# Shaping a nanobody against an actinomycete peptidase domain

The target was a peptidase S24/S26A/S26B/S26C domain-containing protein from Actinomycetota, possibly a single domain of a longer chain. Its site combined largely hydrophobic strands with neighboring loops.

Target sequence: MRDADDPGAPALRGPLSPILVTGPSMAPTLRHGDAVLVRTGGRPVRPGDVVVAVFRSRPDLLVVKRAVRPQDGGWWLRGDNDLVTDDSRAYGVADVRGRVVARYWPRPGRVTGRPRWI

Starting nanobody (VHH): QVQLVETGGGLVQPGGSLRLSCTASGFTSSTLLAHWVRQAPGKGLEWLSSIDWSGGRTSYADSVKGRFTISRDNAKNTLYLQMNSLQPDDTAVYFCARVVSSRSDVALPYWGQGTQVTVSS

In silico complex, binder last:
Amino acid sequence: MRDADDPGAPALRGPLSPILVTGPSMAPTLRHGDAVLVRTGGRPVRPGDVVVAVFRSRPDLLVVKRAVRPQDGGWWLRGDNDLVTDDSRAYGVADVRGRVVARYWPRPGRVTGRPRWI
Amino acid sequence: QVQLVETGGGLVQPGGSLRLSCTASGFTSSTLLAHWVRQAPGKGLEWLSSIDWSGGRTSYADSVKGRFTISRDNAKNTLYLQMNSLQPDDTAVYFCARVVSSRSDVALPYWGQGTQVTVSS
Repeated sequence: MRDADDPGAPALRGPLSPILVTGPSMAPTLRHGDAVLVRTGGRPVRPGDVVVAVFRSRPDLLVVKRAVRPQDGGWWLRGDNDLVTDDSRAYGVADVRGRVVARYWPRPGRVTGRPRWI
Repeated sequence: QVQLVETGGGLVQPGGSLRLSCTASGFTSSTLLAHWVRQAPGKGLEWLSSIDWSGGRTSYADSVKGRFTISRDNAKNTLYLQMNSLQPDDTAVYFCARVVSSRSDVALPYWGQGTQVTVSS
């Protein structure tokens, strides 16, 4: 865990960490500027969960996407925004770092929505 | 070299008040949101409050609404948490966290090292 050994680096801190969504790929489910709580640990990821993950092919990319199916000990992910394809279609399998469980900013609410392709 | 330093923790009697401060240095990107989060003994992190750094809009967890007030001083690069009506179950390590602009799909917070607040008779 790099954050324990690398002070000053940004990090998820479990079991529940705030993060900011900074891209369009999960619109309309999550929009740029939404802040969400991410749970690390707890129940296993299921298809349809919104997750924070890192693509194996791009370890520099931390993303928020929807989990579609397990693959190779990780997950195939897809963004809810049909106009954005920078997910597993481009990068392959990802390793999940946590599940998005709630939005708390700018409006508190559940993270809902279930695209038809899930 | 990014640094967040919390001060103002300590021992306080039930019903008392404390004011926490968190001063940031070394950031090259603009702050978007700042947070206060706590961790009670044997429990996980609990989000308490957030503030939009530029606009000043705030939100609070139900557990602290009406008792805690988040604020900031942009010129001093300092985040504050005024805590009133403290009770023993407010005992925890309190962390500030700061989210800055990022090119990534997700911006993770930078964390301070935490300051201990103990509420005991």

All structures and binding effects described here were computed by a predictive model, and none was measured in a laboratory. Residues are numbered sequentially along each chain, without an antibody scheme.

In the starting design, the binder's CDR3 loop ran alongside target residues Pro18 to Thr22, pairing backbone to backbone, and also reached target Leu62 to Lys65 and the N-terminal loop. CDR1 and CDR2 met the target's aromatic Tyr104 and Trp105. Each variant was made from and compared with the reference, meaning the best design so far. All substitutions were in the binder.

## 1. Positions 50, 52 and 102

Changing serine 50 to methionine, aspartate 52 to glycine and serine 102 to arginine was computed to be unfavorable. In CDR2, Asp52 had rested against target Trp105 and Ser50 had grazed target Tyr104, while CDR3's Ser102 had brushed target Thr22. The variant could not be placed reliably on the target, so the cause remained unclear. The starting design stayed the reference.

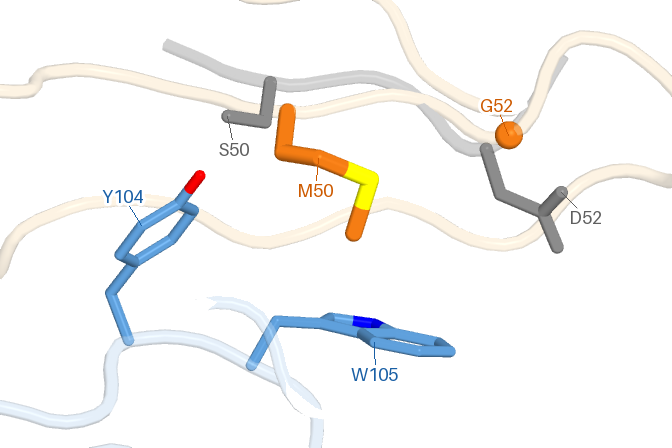
Serine 50 to methionine and aspartate 52 to glycine, with old side chains in gray, new ones in orange and target Tyr104 and Trp105 in blue. Throughout, dashed lines are the polar contacts of just the one model drawn; the text counts only contacts that most of the models share.

## 2. Positions 106, 108 and 110

Valine 106 to serine, leucine 108 to alanine and tyrosine 110 to methionine together gave a far poorer predicted binder. In CDR3, Val106 had nestled among target Ile19, Leu62, Val63 and Val64, while binder Leu108 and Tyr110 had covered the target's N-terminal loop. No dependable complex emerged, but loss of hydrophobic packing was a plausible cause.

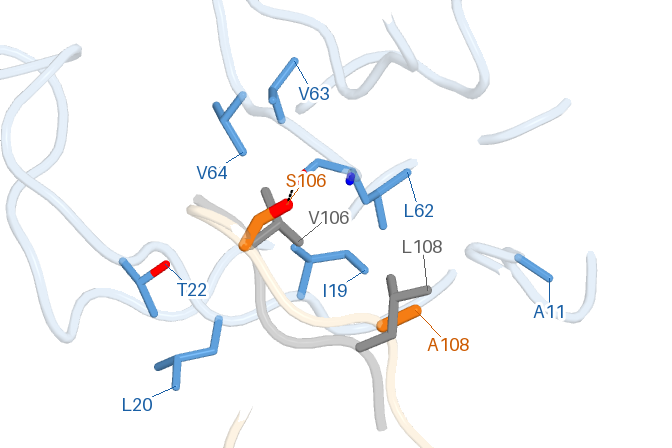
Valine 106 to serine and leucine 108 to alanine, with target Ala11, Ile19 and Leu62 to Val64.

## 3. Position 109

Proline 109 to methionine was predicted to weaken binding greatly. This CDR3 proline had lain against target Pro18 and shared a backbone hydrogen bond with target Ala11. Methionine's placement was uncertain, though its long, flexible side chain may have fitted poorly where a compact one had sat.

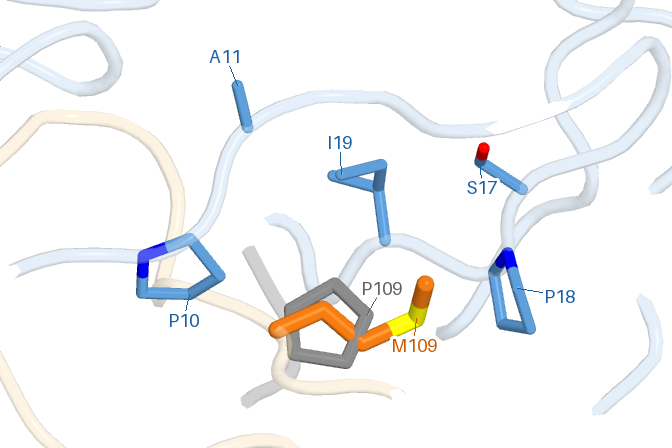
Proline 109 to methionine, with target Ala11, Pro18 and their neighbors.

## 4. Position 107

Substituting alanine 107 to lysine was computed to be highly unfavorable. The backbone of this CDR3 alanine had hydrogen-bonded to that of target Leu20. Such pairing holds two chains close, perhaps too close here for a long, charged side chain, although there was no trustworthy model of the variant to confirm this.

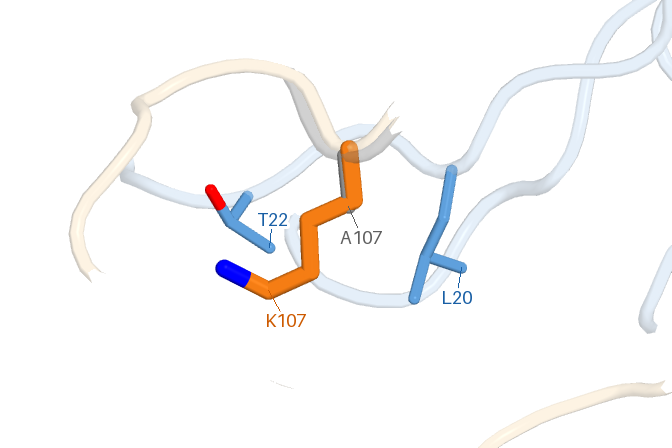
Alanine 107 to lysine, beside target Leu20 and Thr22.

## 5. Position 99

Valine 99 to phenylalanine was predicted to strengthen binding. From the base of CDR3, valine had reached only target Leu20, whereas phenylalanine lay across target Pro18, Ile19 and Leu20. The broad ring probably buried more of this nonpolar strand. This variant became the reference.

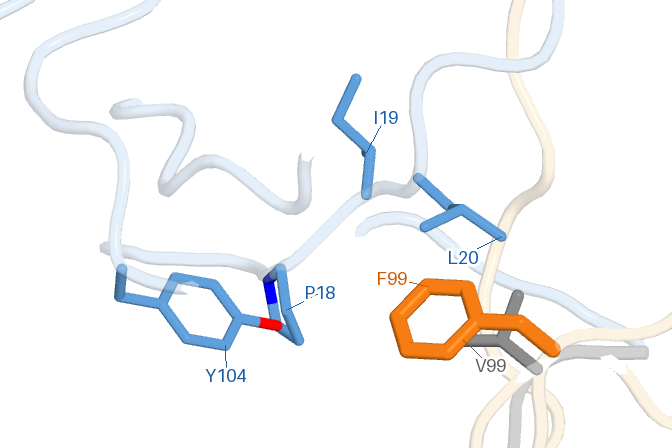
Valine 99 to phenylalanine, with target Pro18, Ile19, Leu20 and Tyr104.

## 6. Positions 33, 108 and 110

Combining leucine 33 to phenylalanine, leucine 108 to aspartate and tyrosine 110 to leucine produced a much poorer predicted binder. CDR1's Leu33 had touched target Trp105. In CDR3, Leu108 had met target Pro10, Ala11, Leu12 and Leu62, and Tyr110 had lain along target Gly8 to Pro10. A charge among nonpolar neighbors may have been costly, but the binding arrangement was unresolved and no substitution could be singled out.

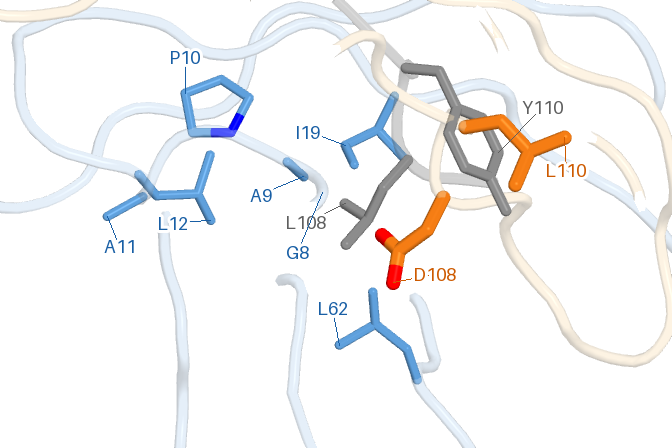
Leucine 108 to aspartate and tyrosine 110 to leucine, with target Gly8 to Leu12 and Leu62.

## 7. Position 106

Valine 106 to aspartate was predicted to weaken binding sharply. Valine's backbone had bonded to target Thr22, while its side chain occupied the patch formed by target Ile19 and Leu62 to Val64. The variant had no well-defined position on the target. Burying a carboxylate strips away its water, and this hydrophobic patch probably offered little in return.

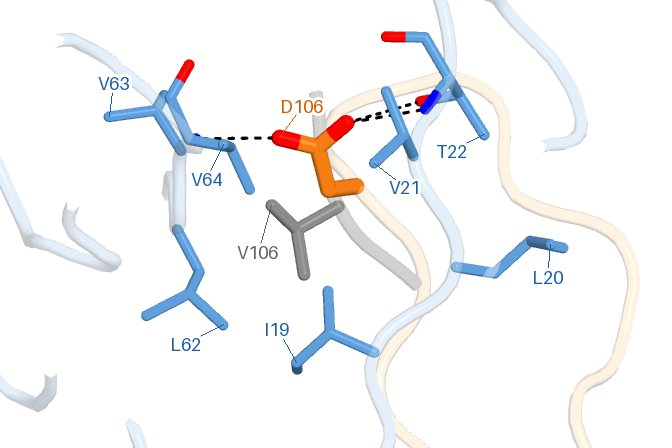
Valine 106 to aspartate, with target Ile19 to Thr22 and Leu62 to Val64.

## 8. Positions 33, 99 and 110

Together, leucine 33 to tryptophan, phenylalanine 99 to isoleucine and tyrosine 110 to valine were computed to be very unfavorable. The replaced residues had engaged the target's Trp105, Pro18 to Leu20 strand and N-terminal loop, respectively. All the replacements were hydrophobic, suggesting that size and shape also mattered, but their contacts could not be established.

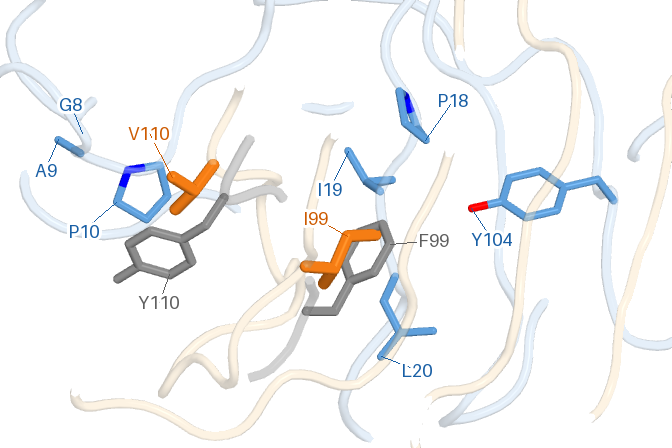
Phenylalanine 99 to isoleucine and tyrosine 110 to valine, with target Gly8 to Pro10 and Pro18 to Leu20.

## 9. Position 103

Arginine 103 to methionine left predicted binding essentially unchanged. This CDR3 arginine had formed a salt bridge with target Asp60 but also sat near the positive charge of target Arg58. Methionine made no lasting contact, so an attraction and a repulsion may have been lost together, roughly canceling. The reference kept arginine.

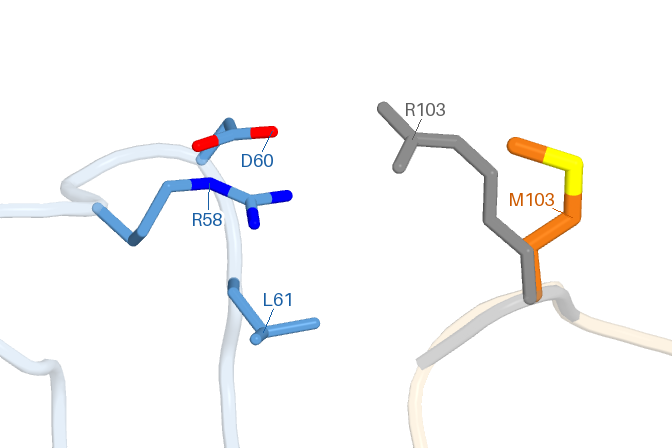
Arginine 103 to methionine, with target Arg58, Asp60 and Leu61.

## 10. Position 99

With phenylalanine 99 to aspartate, the nanobody became a far poorer predicted binder. The ring that had covered target Pro18, Ile19 and Leu20 gave way to a short, charged group. No convincing complex was obtained, consistent with a need for nonpolar cover on this strand.

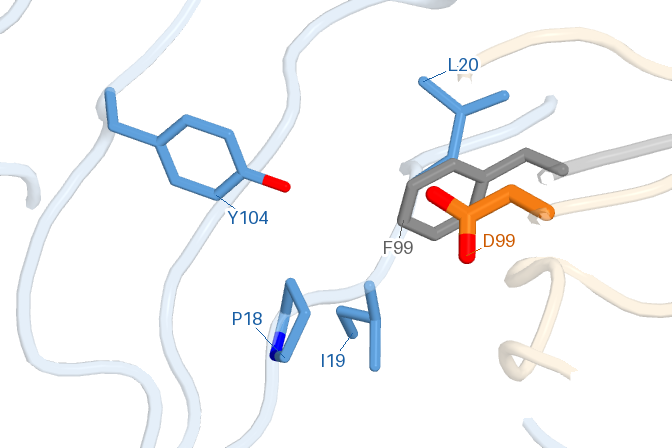
Phenylalanine 99 to aspartate, with target Pro18 to Leu20 and Tyr104.

## 11. Positions 33, 99 and 103

Leucine 33 to phenylalanine, phenylalanine 99 to alanine and arginine 103 to asparagine were jointly predicted to weaken binding severely. The old side chains had met target Trp105, Pro18 to Leu20, and Asp60, respectively, and the new ones could not be located with confidence. Losing the binder's Phe99 ring was a likely contributor, though it was not isolated here.

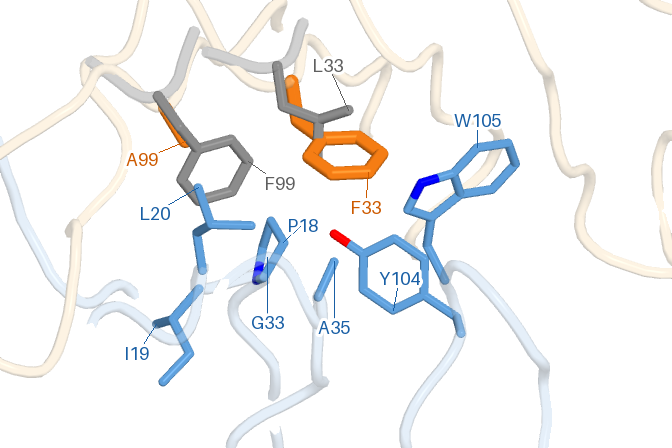
Leucine 33 to phenylalanine and phenylalanine 99 to alanine, with target Pro18 to Leu20, Tyr104 and Trp105.

## 12. Positions 102, 103 and 107

Serine 102 to threonine, arginine 103 to lysine and alanine 107 to glycine were computed to be favorable as a set. Neither Thr102 nor Lys103 in CDR3 held a steady contact, so arginine's attraction to target Asp60 and its closeness to target Arg58 both disappeared. Binder Gly107 preserved the backbone bond with target Leu20.

Elsewhere, binder Leu108 lost contact with target Ala11 and Leu12, and binder Tyr110 with target Gly8. These contacts did not explain the gain. Glycine may have let the loop settle differently, but no substitution could be credited alone. All three joined Phe99 in the new reference.

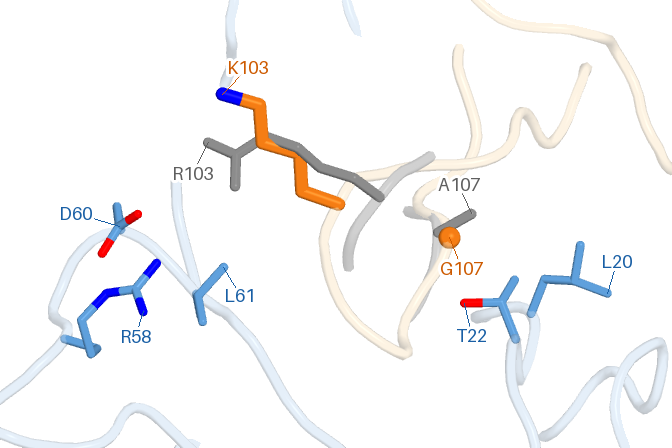
Alanine 107 to glycine and arginine 103 to lysine, with target Leu20, Thr22, Arg58 and Asp60.

## 13. Position 109

Proline 109 to valine yielded a better predicted binder. In the reference, proline's only remaining partner was target Pro18. Valine kept that contact, while binder Leu108 lost its packing against target Leu62, so the contacts offered no clear reason for the gain. Valine is more compact than the methionine tried earlier and lacks proline's backbone constraint, a combination that may have suited the loop. It was carried into the reference.

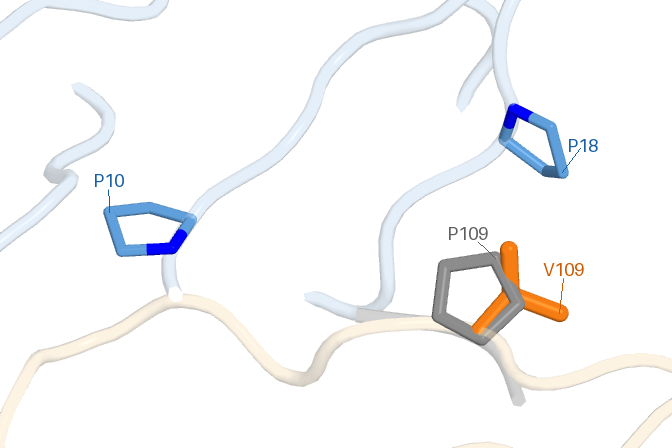
Proline 109 to valine, with target Pro10 and Pro18.

## 14. Positions 35, 57 and 110

Changing histidine 35 to methionine, arginine 57 to tryptophan and tyrosine 110 to methionine was computed to be strongly unfavorable. CDR1's His35 had both hydrogen-bonded to and pressed against target Tyr104, and methionine did neither. CDR2's Arg57 had lain against target Trp105 and Pro106, whereas tryptophan only skimmed Trp105.

Binder position 110 exchanged target Pro7 for Gly8 and Pro10, and binder Leu108 regained target Leu62. These gains apparently could not offset the losses at the target's aromatic pair.

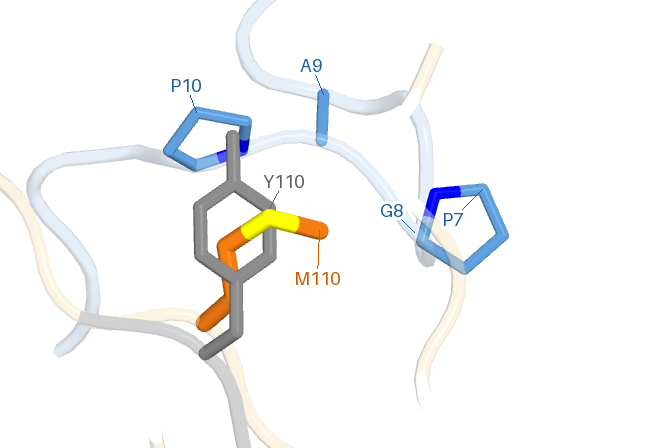
Tyrosine 110 to methionine, with target Pro7 to Pro10.

## 15. Position 50

Serine 50 to leucine was predicted to weaken binding. This CDR2 serine had contacted target Trp105, and leucine reached target Tyr104 as well, while binder Phe99 gained target Ala35. However, binder Leu33, His35 and Arg57 lost their packing against target Leu20, Tyr104 and Pro106, respectively. The larger side chain seemed to win its contact by displacing its neighbors.

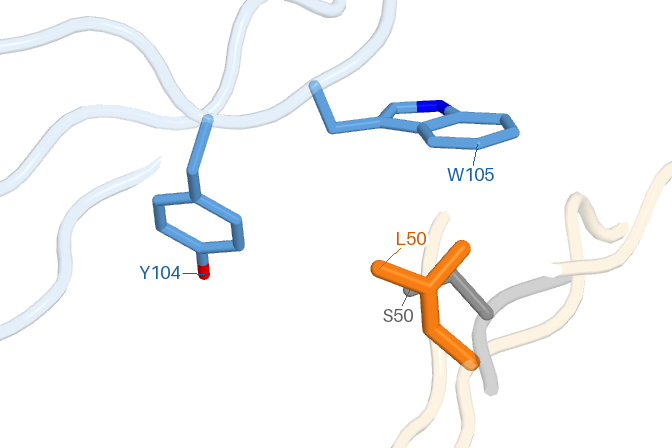
Serine 50 to leucine, beside target Tyr104 and Trp105.

## 16. Positions 52, 103 and 109

Aspartate 52 to methionine, lysine 103 to asparagine and valine 109 to proline made a poorer predicted binder. Binder Met52 leaned on target Trp105, which aspartate had only grazed in the reference. Binder position 103 still brushed target Leu61, position 109 still met target Pro18, and binder Leu108 recovered target Leu62. The contacts did not account for the decline, although undoing the favorable valine substitution plausibly contributed.

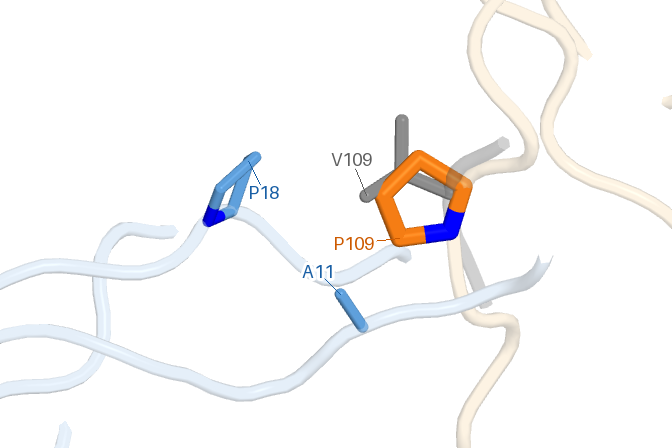
Valine 109 to proline, with target Ala11 and Pro18.

## 17. Position 99

Phenylalanine 99 to leucine was predicted to weaken binding greatly. Leucine retained target Ile19 and Leu20 but no longer reached Pro18. Binder Leu33 also lost target Leu20, and binder Arg57 lost target Pro106. Hydrophobicity alone appeared insufficient, and the ring's reach may have helped seat the other loops.

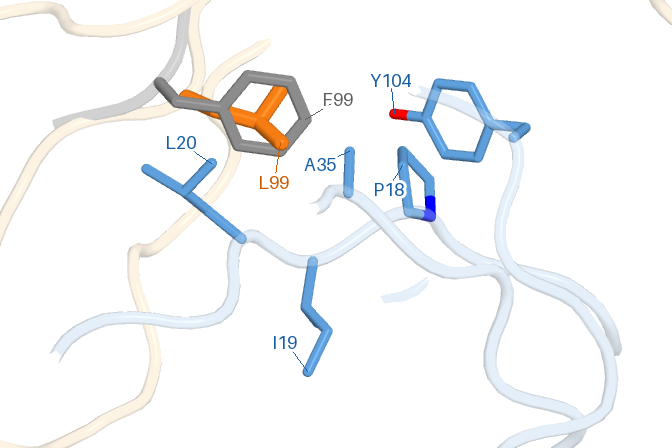
Phenylalanine 99 to leucine, with target Pro18 to Leu20, Ala35 and Tyr104.

## The final design and what the target favored

The best design was variant 13, carrying Phe99, Thr102, Lys103, Gly107 and Val109. It was a far better predicted binder than the starting nanobody, although its interface was modeled with only moderate confidence.

Final sequence: QVQLVETGGGLVQPGGSLRLSCTASGFTSSTLLAHWVRQAPGKGLEWLSSIDWSGGRTSYADSVKGRFTISRDNAKNTLYLQMNSLQPDDTAVYFCARFVSTKSDVGLVYWGQGTQVTVSS

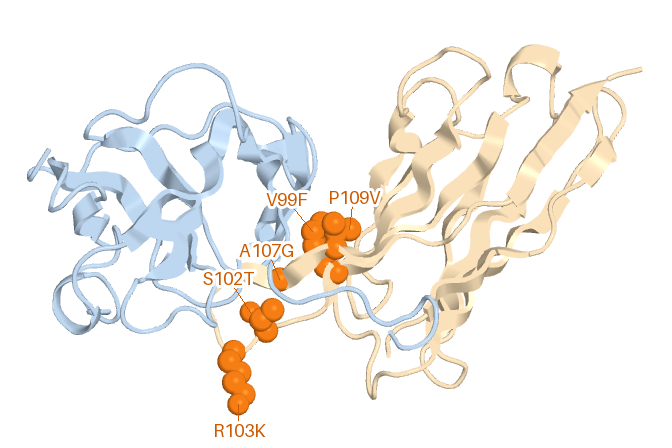
The whole final complex, with the target in pale blue, the binder in pale orange and side chains that differ from the start as orange spheres.

The predictions favored a CDR3 that followed the target's backbone, with binder Ser104, Asp105 and Val106 hydrogen-bonded to target Thr22 and binder Gly107 to target Leu20. Binder Asp105 also formed a salt bridge with target Lys65, though it was never varied. Around this core, they favored an aromatic ring at binder position 99, a nonpolar side chain at 106, a very small residue at 107 and a compact valine at 109. The salt bridge from position 103 appeared dispensable.

Against target Tyr104 and Trp105, the predictions favored a small residue at binder position 50 and keeping binder Leu33, His35 and Arg57, although those three were changed only alongside other substitutions. They argued against aspartate at 99 or 106, a smaller replacement for the ring at 99, long side chains at 107 or 109, and added bulk at 50.